# Binding the strand face of the Htaa protein: a residue-by-residue account

The binder covers a face of the target built mostly from β-strands. That face is rich in threonine and glutamine, with a small greasy patch in the middle, arginines that offer positive charge and a glutamate that offers negative charge. A good partner therefore has to combine modest nonpolar packing with well-placed polar and charged groups. The target is the Htaa protein from Saccharothrix, possibly one domain of it, and the binder is an 80-residue minibinder. All structures and binding effects here are computed estimates, and only experiments could confirm them.

Target sequence: MTVFSSTSAAPSAARLTAQPLAGHAGGDFRLSGEGYPAHGRVLFTFHGGQIGETTADAAGRFAGVPVRVPDSFGDSAPGTQFTIGATSGPIYAETTFVITR

Starting binder sequence: SSSSDLLDFEEVKLVIKAMLNTVKDDLPKGEFDSLKKEAKEFLDEVKNSKTNLTKTFEVNAGGKIKTFTFQVKKEKEEES

Folding the sequences together gives this model.
Amino acid sequence: MTVFSSTSAAPSAARLTAQPLAGHAGGDFRLSGEGYPAHGRVLFTFHGGQIGETTADAAGRFAGVPVRVPDSFGDSAPGTQFTIGATSGPIYAETTFVITR
Amino acid sequence: SSSSDLLDFEEVKLVIKAMLNTVKDDLPKGEFDSLKKEAKEFLDEVKNSKTNLTKTFEVNAGGKIKTFTFQVKKEKEEES
Repeated sequence: MTVFSSTSAAPSAARLTAQPLAGHAGGDFRLSGEGYPAHGRVLFTFHGGQIGETTADAAGRFAGVPVRVPDSFGDSAPGTQFTIGATSGPIYAETTFVITR
Repeated sequence: SSSSDLLDFEEVKLVIKAMLNTVKDDLPKGEFDSLKKEAKEFLDEVKNSKTNLTKTFEVNAGGKIKTFTFQVKKEKEEES
């Protein structure tokens, strides 16, 4: 019997949440997620640029991982929205972060 | 919850606008109108709240679940 790493615990519908979901360039926020590969490396992007990483737990989750909005976005007008991505192998989820100050 | 992570009323307005813009083209009009109504009701709640509020909008837009969790600072002090 050959069972490759098509995981039983990692559904294709991963979820990513940012808290707070708004702030400013250089500001800290936290990422939480589920549906990732157990013990998988998860890479975080902000508008396509890498901002951090974590390792999912045995349940395919991570919680409250601190990340920072890159300083290069300091000229963004209030209300500007950016995509945050979290990738582990073929598993990807995204959410929205809003510059408010 | 930490007060440094809380949104004030003006920030909530900006984020709601962004949320609606993000999902508008991927929702049927009826679902979008329902979301707008729910968001307006939340704004009214925030404006008059004496307690910090948490609200999550989970939207299936274009086959993706998008989650917007608001942790919002009370607008009014509790009466003493």

In the starting model, helix 1 of the binder crossed the greasy patch. Its Val15 packed on the target's Leu21 and Val98, and its Ala18 on Gln81 and Val98. Binder Glu11 reached target Thr100 and Arg101 at one end. Strand 2 of the binder ran along the target's edge, with Lys64 pairing with Glu94 and Gln71 meeting Gln19. Each variant below is compared with the parent, meaning the best design up to that point.

## The two ends: Thr100 and Gln19

The short version for Glu11→Asp with Gln71→Tyr: likely much worse binding, so the parent stayed. Binder Glu11 had hydrogen-bonded to and packed on target Thr100 and formed a salt bridge with Arg101, while Gln71 had hydrogen-bonded to and packed on Gln19. The variant gave no reliable placement, so its new contacts can't be read. Aspartate keeps the charge but is shorter, which may have cost reach; the pair leaves the blame unassigned.

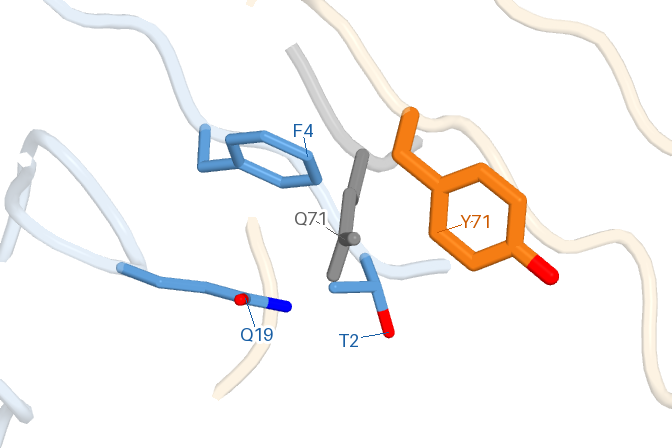
Close-up of Gln71→Tyr near target residues Thr2, Phe4 and Gln19, with the old side chain gray, the new one orange and the target's residues blue. Only one of the repeated predictions is pictured each time, with dashes for its possible hydrogen bonds; only those that persist from model to model count as bonds in the text.

If Leu7→Ile and Leu14→Ile were made together, binding of this binder to the target would probably be badly compromised. The parent was kept. Leu7, in a binder loop, had only grazed target Leu21 and Ala22, and Leu14 had packed on Thr100. Isoleucine is equally greasy but branched differently, so shape may matter more than polarity here. The model found no dependable pose to test that.

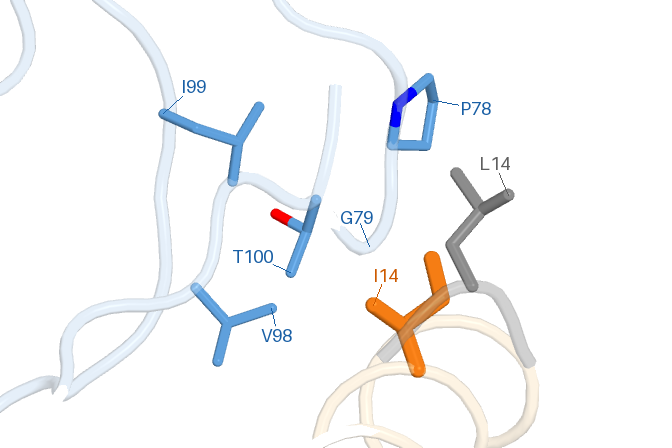
Close-up of Leu14→Ile near target residues Pro78, Gly79, Val98, Ile99 and Thr100.

With Ile65→Thr and Gln71→Leu, the binder was predicted to associate about as readily as the parent, which was retained. Residue 65 made only slight contact with target Arg15 before and after. Leu71 lost the hydrogen bond to Gln19 but still packed on it. Continued packing may have offset the lost polar contact.

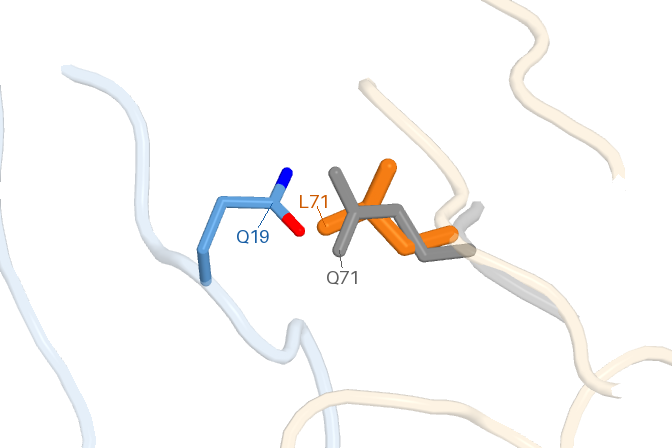
Close-up of Gln71→Leu near target residue Gln19.

## The greasy patch and Gln81

The short version for Leu7→Glu with Val15→Tyr: likely much worse binding, and no change of parent. Leu7 had lightly touched target Leu21 and Ala22, and Val15 had packed on Leu21 and Val98. The new pair left the model without a trustworthy pose. A charged side chain beside nonpolar residues is a plausible problem, as is a bulky tyrosine replacing a compact valine.

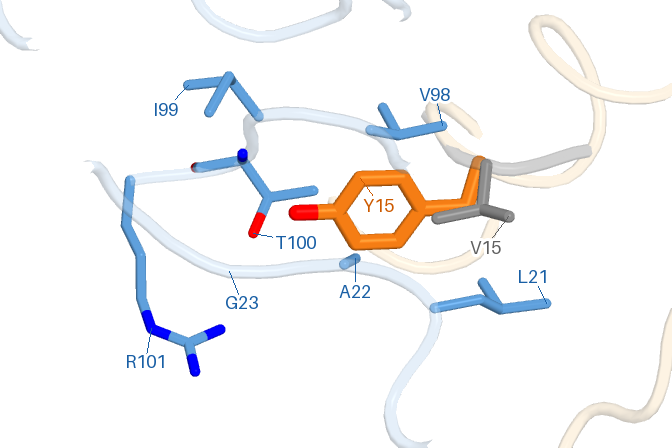
Close-up of Val15→Tyr, laid onto the earlier design's pose, near target residues Leu21, Ala22, Gly23, Val98, Ile99, Thr100 and Arg101.

If Leu7→Trp and Gln71→Ser were made, binding would probably be severely compromised. The parent carried on. Tryptophan is nonpolar enough for the Leu21 and Ala22 area but much larger than leucine. Serine is too short to replace all that Gln71 offered target Gln19. Either could have contributed, and the uncertain placement doesn't say which.

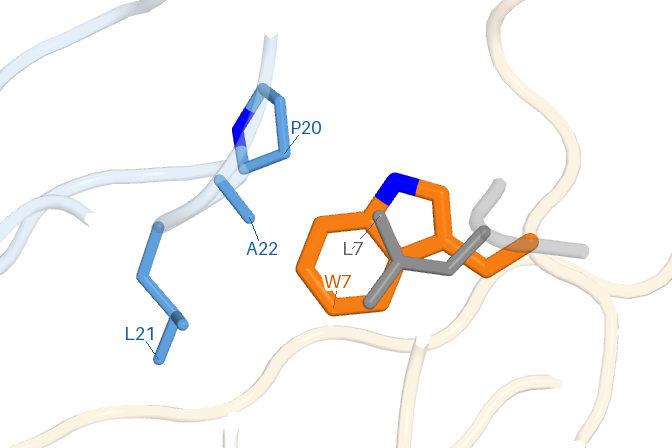
Close-up of Leu7→Trp near target residues Pro20, Leu21 and Ala22.

With Ala18→Phe and Gln71→Glu, the binder was predicted to associate far less readily than the parent, which remained in place. Ala18 had packed closely on target Gln81 and Val98, and Gln71 had bonded to and packed on Gln19. Phenylalanine is far bulkier than alanine, so crowding is a reasonable suspicion at 18. No credible pose emerged to confirm it.

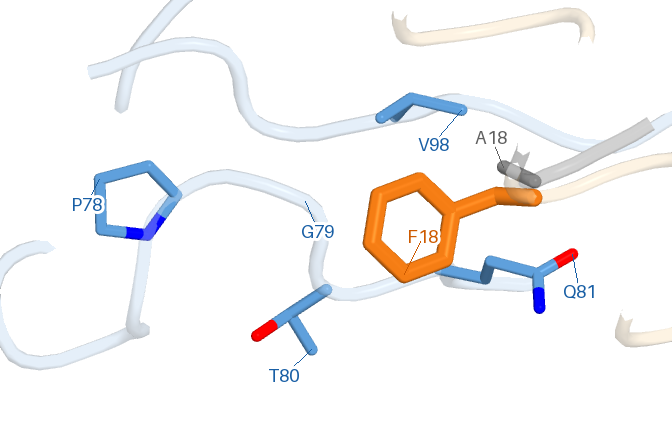
Close-up of Ala18→Phe near target residues Pro78, Gly79, Thr80, Gln81 and Val98.

The short version for Val15→Phe with Thr22→Ile: likely much worse binding, leaving the parent as it was. Val15 had packed on target Leu21 and Val98, while Thr22 had hydrogen-bonded to Gln81. Isoleucine's side chain cannot hydrogen-bond, so that polar contact had no obvious replacement. The larger ring at 15 may also have hurt, but the two effects weren't separated.

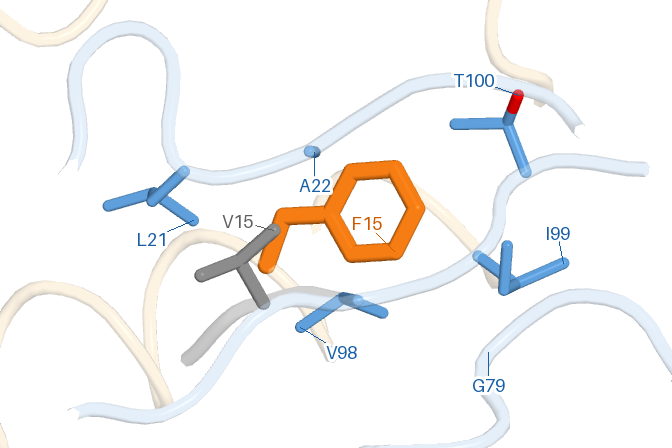
Close-up of Val15→Phe near target residues Leu21, Ala22, Gly79, Val98, Ile99 and Thr100.

## Strand 2 along Thr17 and Gln19

If Thr67→Ser and Thr69→Leu were made, binding of this binder to the target would probably be improved. This variant became the new parent. Both threonines had made only slight contacts. Afterwards, the backbone of Ser67 hydrogen-bonded to target Thr95, and Leu69 packed on Gln19. Elsewhere, Thr22 gained a hydrogen bond to Thr96 and Ile65 packed on Arg15, while Asp5 lost its salt bridge with Arg30. Leucine's larger nonpolar surface probably helped the packing, though the pair shares the credit.

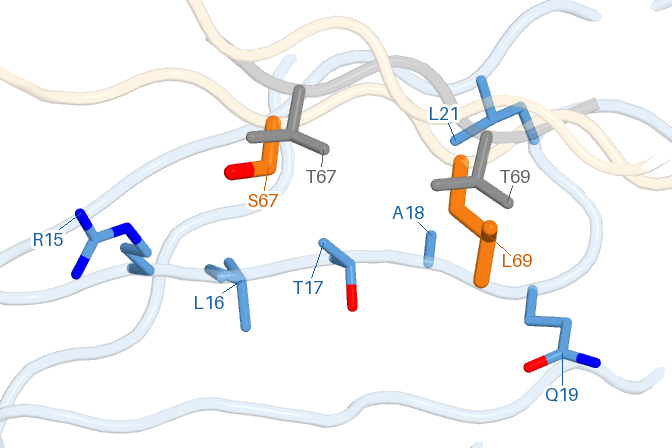
Close-up of Thr67→Ser and Thr69→Leu near target residues Arg15, Leu16, Thr17, Ala18, Gln19 and Leu21.

## Arg15 and the neighboring turn

With Glu58→Ala and Gly63→Ser, the binder was predicted to associate far less readily than the parent, which was kept. Glu58 had formed a salt bridge with target Arg15, and alanine has no charge with which to do so. Gly63, in a loop, had no steady contact with the target, so the contacts say nothing about its share.

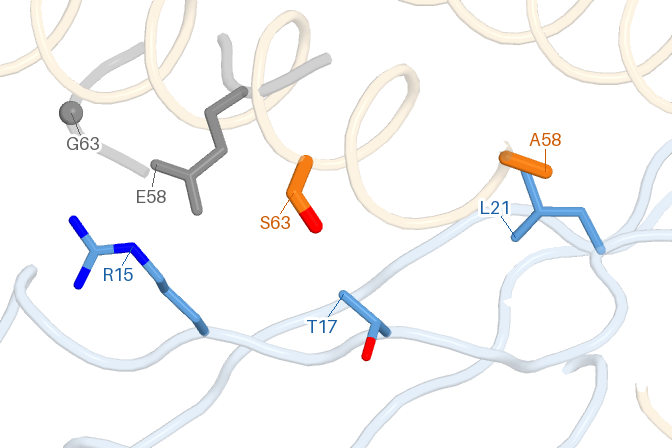
Close-up of Glu58→Ala and Gly63→Ser, laid onto the earlier design's pose, near target residues Arg15, Thr17 and Leu21.

The short version for Glu58→Leu with Ser67→Pro: likely much worse binding, and the parent stood. Leucine is larger than alanine but equally unable to pair with Arg15's charge. Proline also sits poorly in most strands, and residue 67 had been using its backbone to hydrogen-bond to target Thr95. The model offered no firm pose to weigh one mutation against the other.

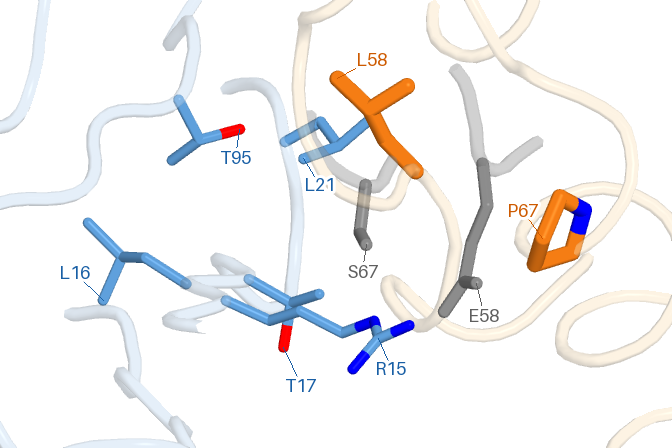
Close-up of Glu58→Leu and Ser67→Pro, laid onto the earlier design's pose, near target residues Arg15, Leu16, Thr17, Leu21 and Thr95.

## Back to Thr100, with strand 2 alongside

If Glu11→Trp and Gly63→Thr were made, binding would probably be heavily compromised, so the parent was unchanged. Tryptophan has no negative charge to pair with target Arg101, a likely loss at position 11. Gly63 again had no steady target contact to account for any effect.

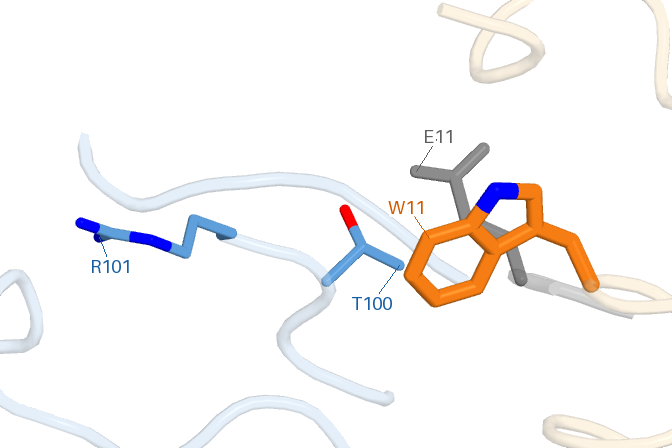
Close-up of Glu11→Trp near target residues Thr100 and Arg101.

With Leu14→Ile and Ile65→Glu, the binder was predicted to associate less readily than the parent, a plain drop but not a collapse. The parent was retained. Ile14 kept its packing on target Thr100 but lost Gly79. Glu65 gave up packing on Arg15 for slight contact with Arg15 and Glu94, where two negative charges may repel. Leu7 also lost Ala22, despite new packing by Ala18 on Val98 and by Leu69 on Thr17.

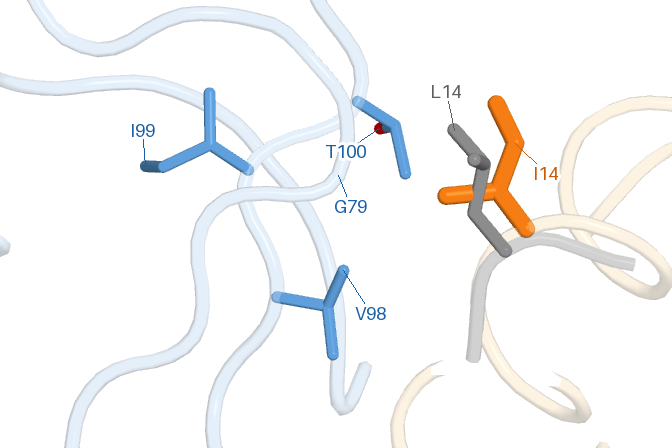
Close-up of Leu14→Ile near target residues Gly79, Val98, Ile99 and Thr100.

The short version for Glu11→Arg with Phe68→Ile: likely much worse binding, with no new parent. Arginine reverses the charge facing target Arg101, so repulsion is a fair inference. Phe68 had packed on Leu21, and isoleucine lacks its aromatic ring. Without a settled pose, their contributions can't be divided.

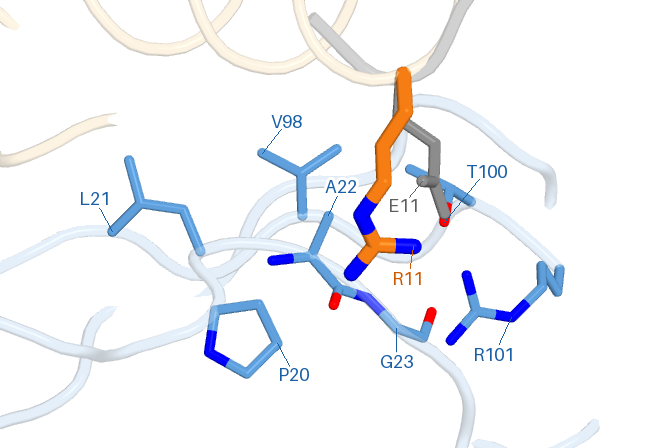
Close-up of Glu11→Arg, laid onto the earlier design's pose, near target residues Pro20, Leu21, Ala22, Gly23, Val98, Thr100 and Arg101.

## Strand 2 from Ala14 to Thr95

If Ile65→Asn and Ser67→Thr were made, binding of this binder to the target would probably be improved, and this variant became the parent. Asn65 exchanged packing on Arg15 for slight contacts with target Ala13, Ala14, Ala93 and Glu94. Thr67 kept its backbone hydrogen bond to Thr95 and added packing on Thr17, perhaps through its extra methyl group. The same threonine had barely met Thr17 in the starting model, so its surroundings matter too. Ala18's backbone also gained a hydrogen bond to Gln81, and Leu69 gained packing on Thr17.

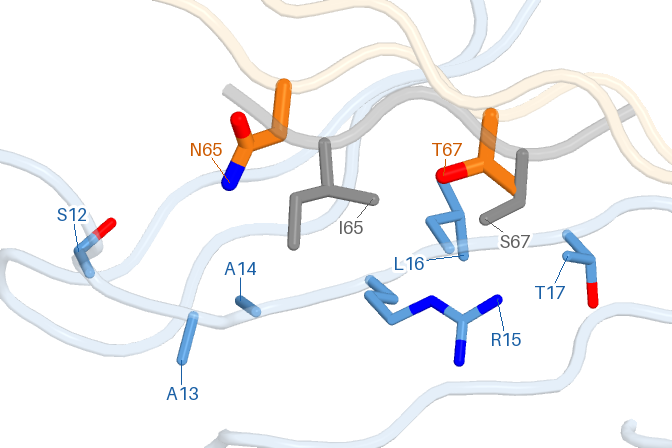
Close-up of Ser67→Thr and Ile65→Asn near target residues Ser12, Ala13, Ala14, Arg15, Leu16 and Thr17.

## Gln81 and Arg15, paired

With Thr22→Ser and Glu58→Asp, the binder was predicted to associate more readily than the parent, and it took over that role. Ser22 lost the hydrogen bond to target Gln81, leaving slight contact with Gln81 and Thr96. Asp58 kept the salt bridge with Arg15 but lost the packing. The listed contacts shrank, so they don't explain the gain.

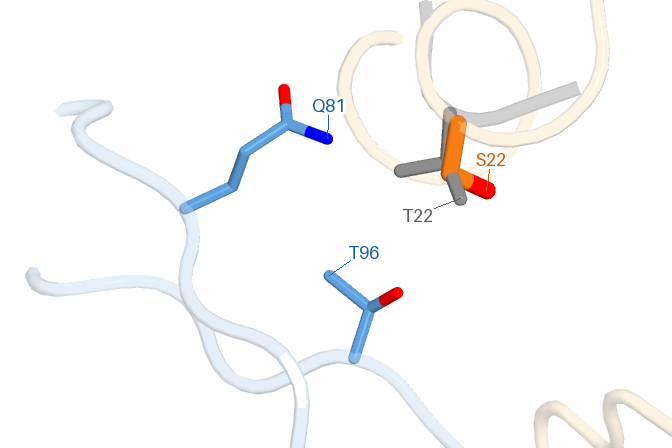
Close-up of Thr22→Ser near target residues Gln81 and Thr96.

## Ala22, Thr100 and Glu94

The short version for Leu7→Val with Lys66→Met: likely much worse binding, so the parent remained. Leu7 had packed on target Ala22, and Lys66 had both packed on Glu94 and paired with its charge. Methionine cannot make that salt bridge, and valine is smaller than leucine. The pose was too uncertain to show which mattered more.

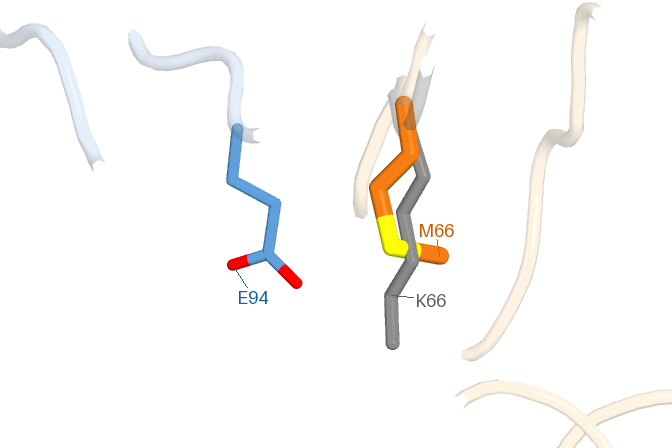
Close-up of Lys66→Met, laid onto the earlier design's pose, near target residue Glu94.

If Leu7→Val and Glu11→Gln were made, binding would probably be greatly compromised, and the parent was kept. Glu11 now packed on target Ala22 and Thr100 and hydrogen-bonded to Thr100. Glutamine is similar in size but uncharged, while valine offers less bulk near Ala22. Again, the model gave no pose firm enough to divide the loss.

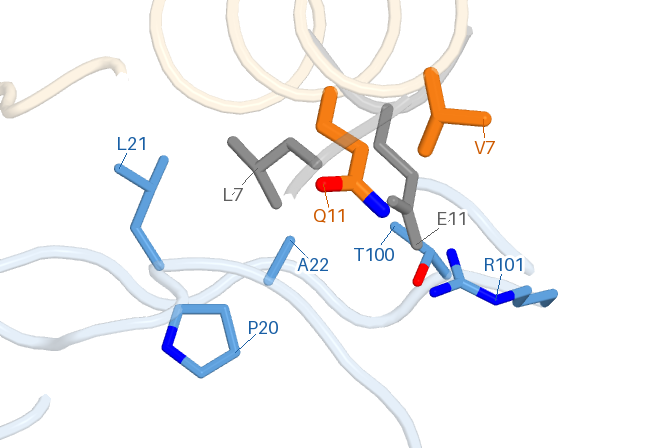
Close-up of Glu11→Gln and Leu7→Val near target residues Pro20, Leu21, Ala22, Thr100 and Arg101.

With Glu11→Gln and Lys66→Met, the binder was predicted to associate less readily than the parent, which was not replaced. Gln11 kept its hydrogen bond to and packing on target Thr100 but lost Ala22. Met66 still packed on Glu94 without the salt bridge, a likely cost of removing the charge. Phe70 also lost its packing on Leu21. This drop was smaller than when either mutation accompanied Leu7→Val, which hints that the valine was especially costly.

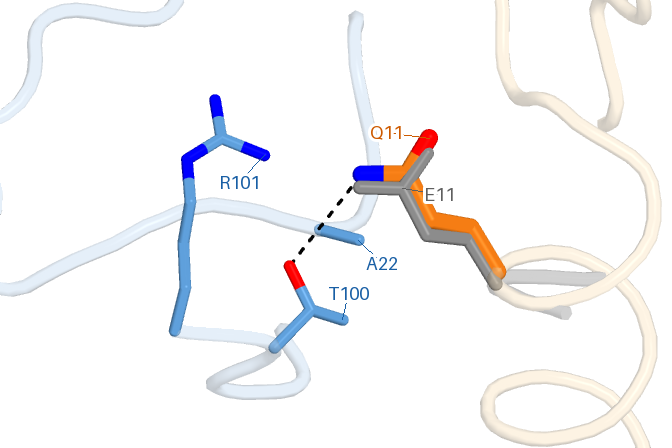
Close-up of Glu11→Gln near target residues Ala22, Thr100 and Arg101.

## The best design

The best design was the parent carrying Ser22 and Asp58, along with Asn65 and Leu69. Position 67 had returned to its original threonine. It was predicted to bind far better than the starting binder, with a confidently modelled interface.

Final binder sequence: SSSSDLLDFEEVKLVIKAMLNSVKDDLPKGEFDSLKKEAKEFLDEVKNSKTNLTKTFDVNAGGKNKTFLFQVKKEKEEES

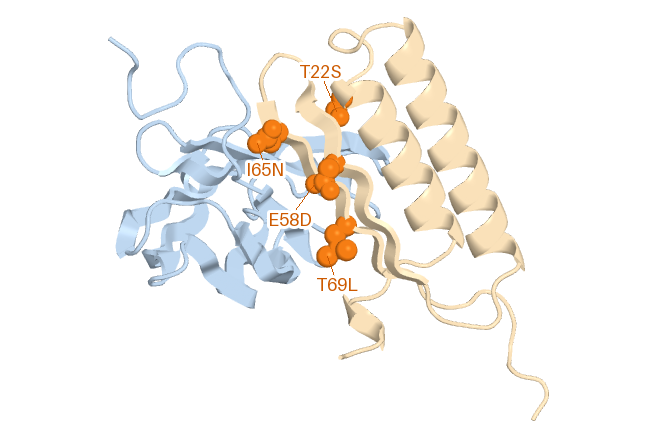
The whole final complex, with the target pale blue, the binder pale orange and the side chains that differ from the start shown as orange spheres.

## What this target wants from a binder

The predictions favor a compact, nonpolar helix face over the target's central patch. Val15 packs on Leu21 and Val98, Ala18 sits against Gln81, and Leu14 packs on Gly79. Aromatic replacements at 15 and 18 appeared only in much weaker variants, so bulk there looks risky, though each had a partner mutation. Leucine is the safest choice at 7: isoleucine, valine, tryptophan and glutamate all featured in large predicted losses.

Charge should match the target's. An acid at 58 suits Arg15, and aspartate was tolerated where alanine and leucine coincided with large losses. Lys66 suits Glu94. Glutamate at 11 is favored near Thr100; none of its replacements came through well, but all were tested in pairs.

Along strand 2, the predictions favor Leu69 against Thr17 and Gln19, and Thr67 with its backbone bonded to Glu94 and Thr95. Asn65 is also favored: in the final model its side chain hydrogen-bonds to the backbone of Ser12 and Ala14. Proline at 67 and glutamate at 65 are best avoided. Gln71 suits Gln19, although leucine seemed tolerable there. Serine is acceptable at 22, while isoleucine is doubtful. Gly63 is best left alone, even though its contacts don't show why.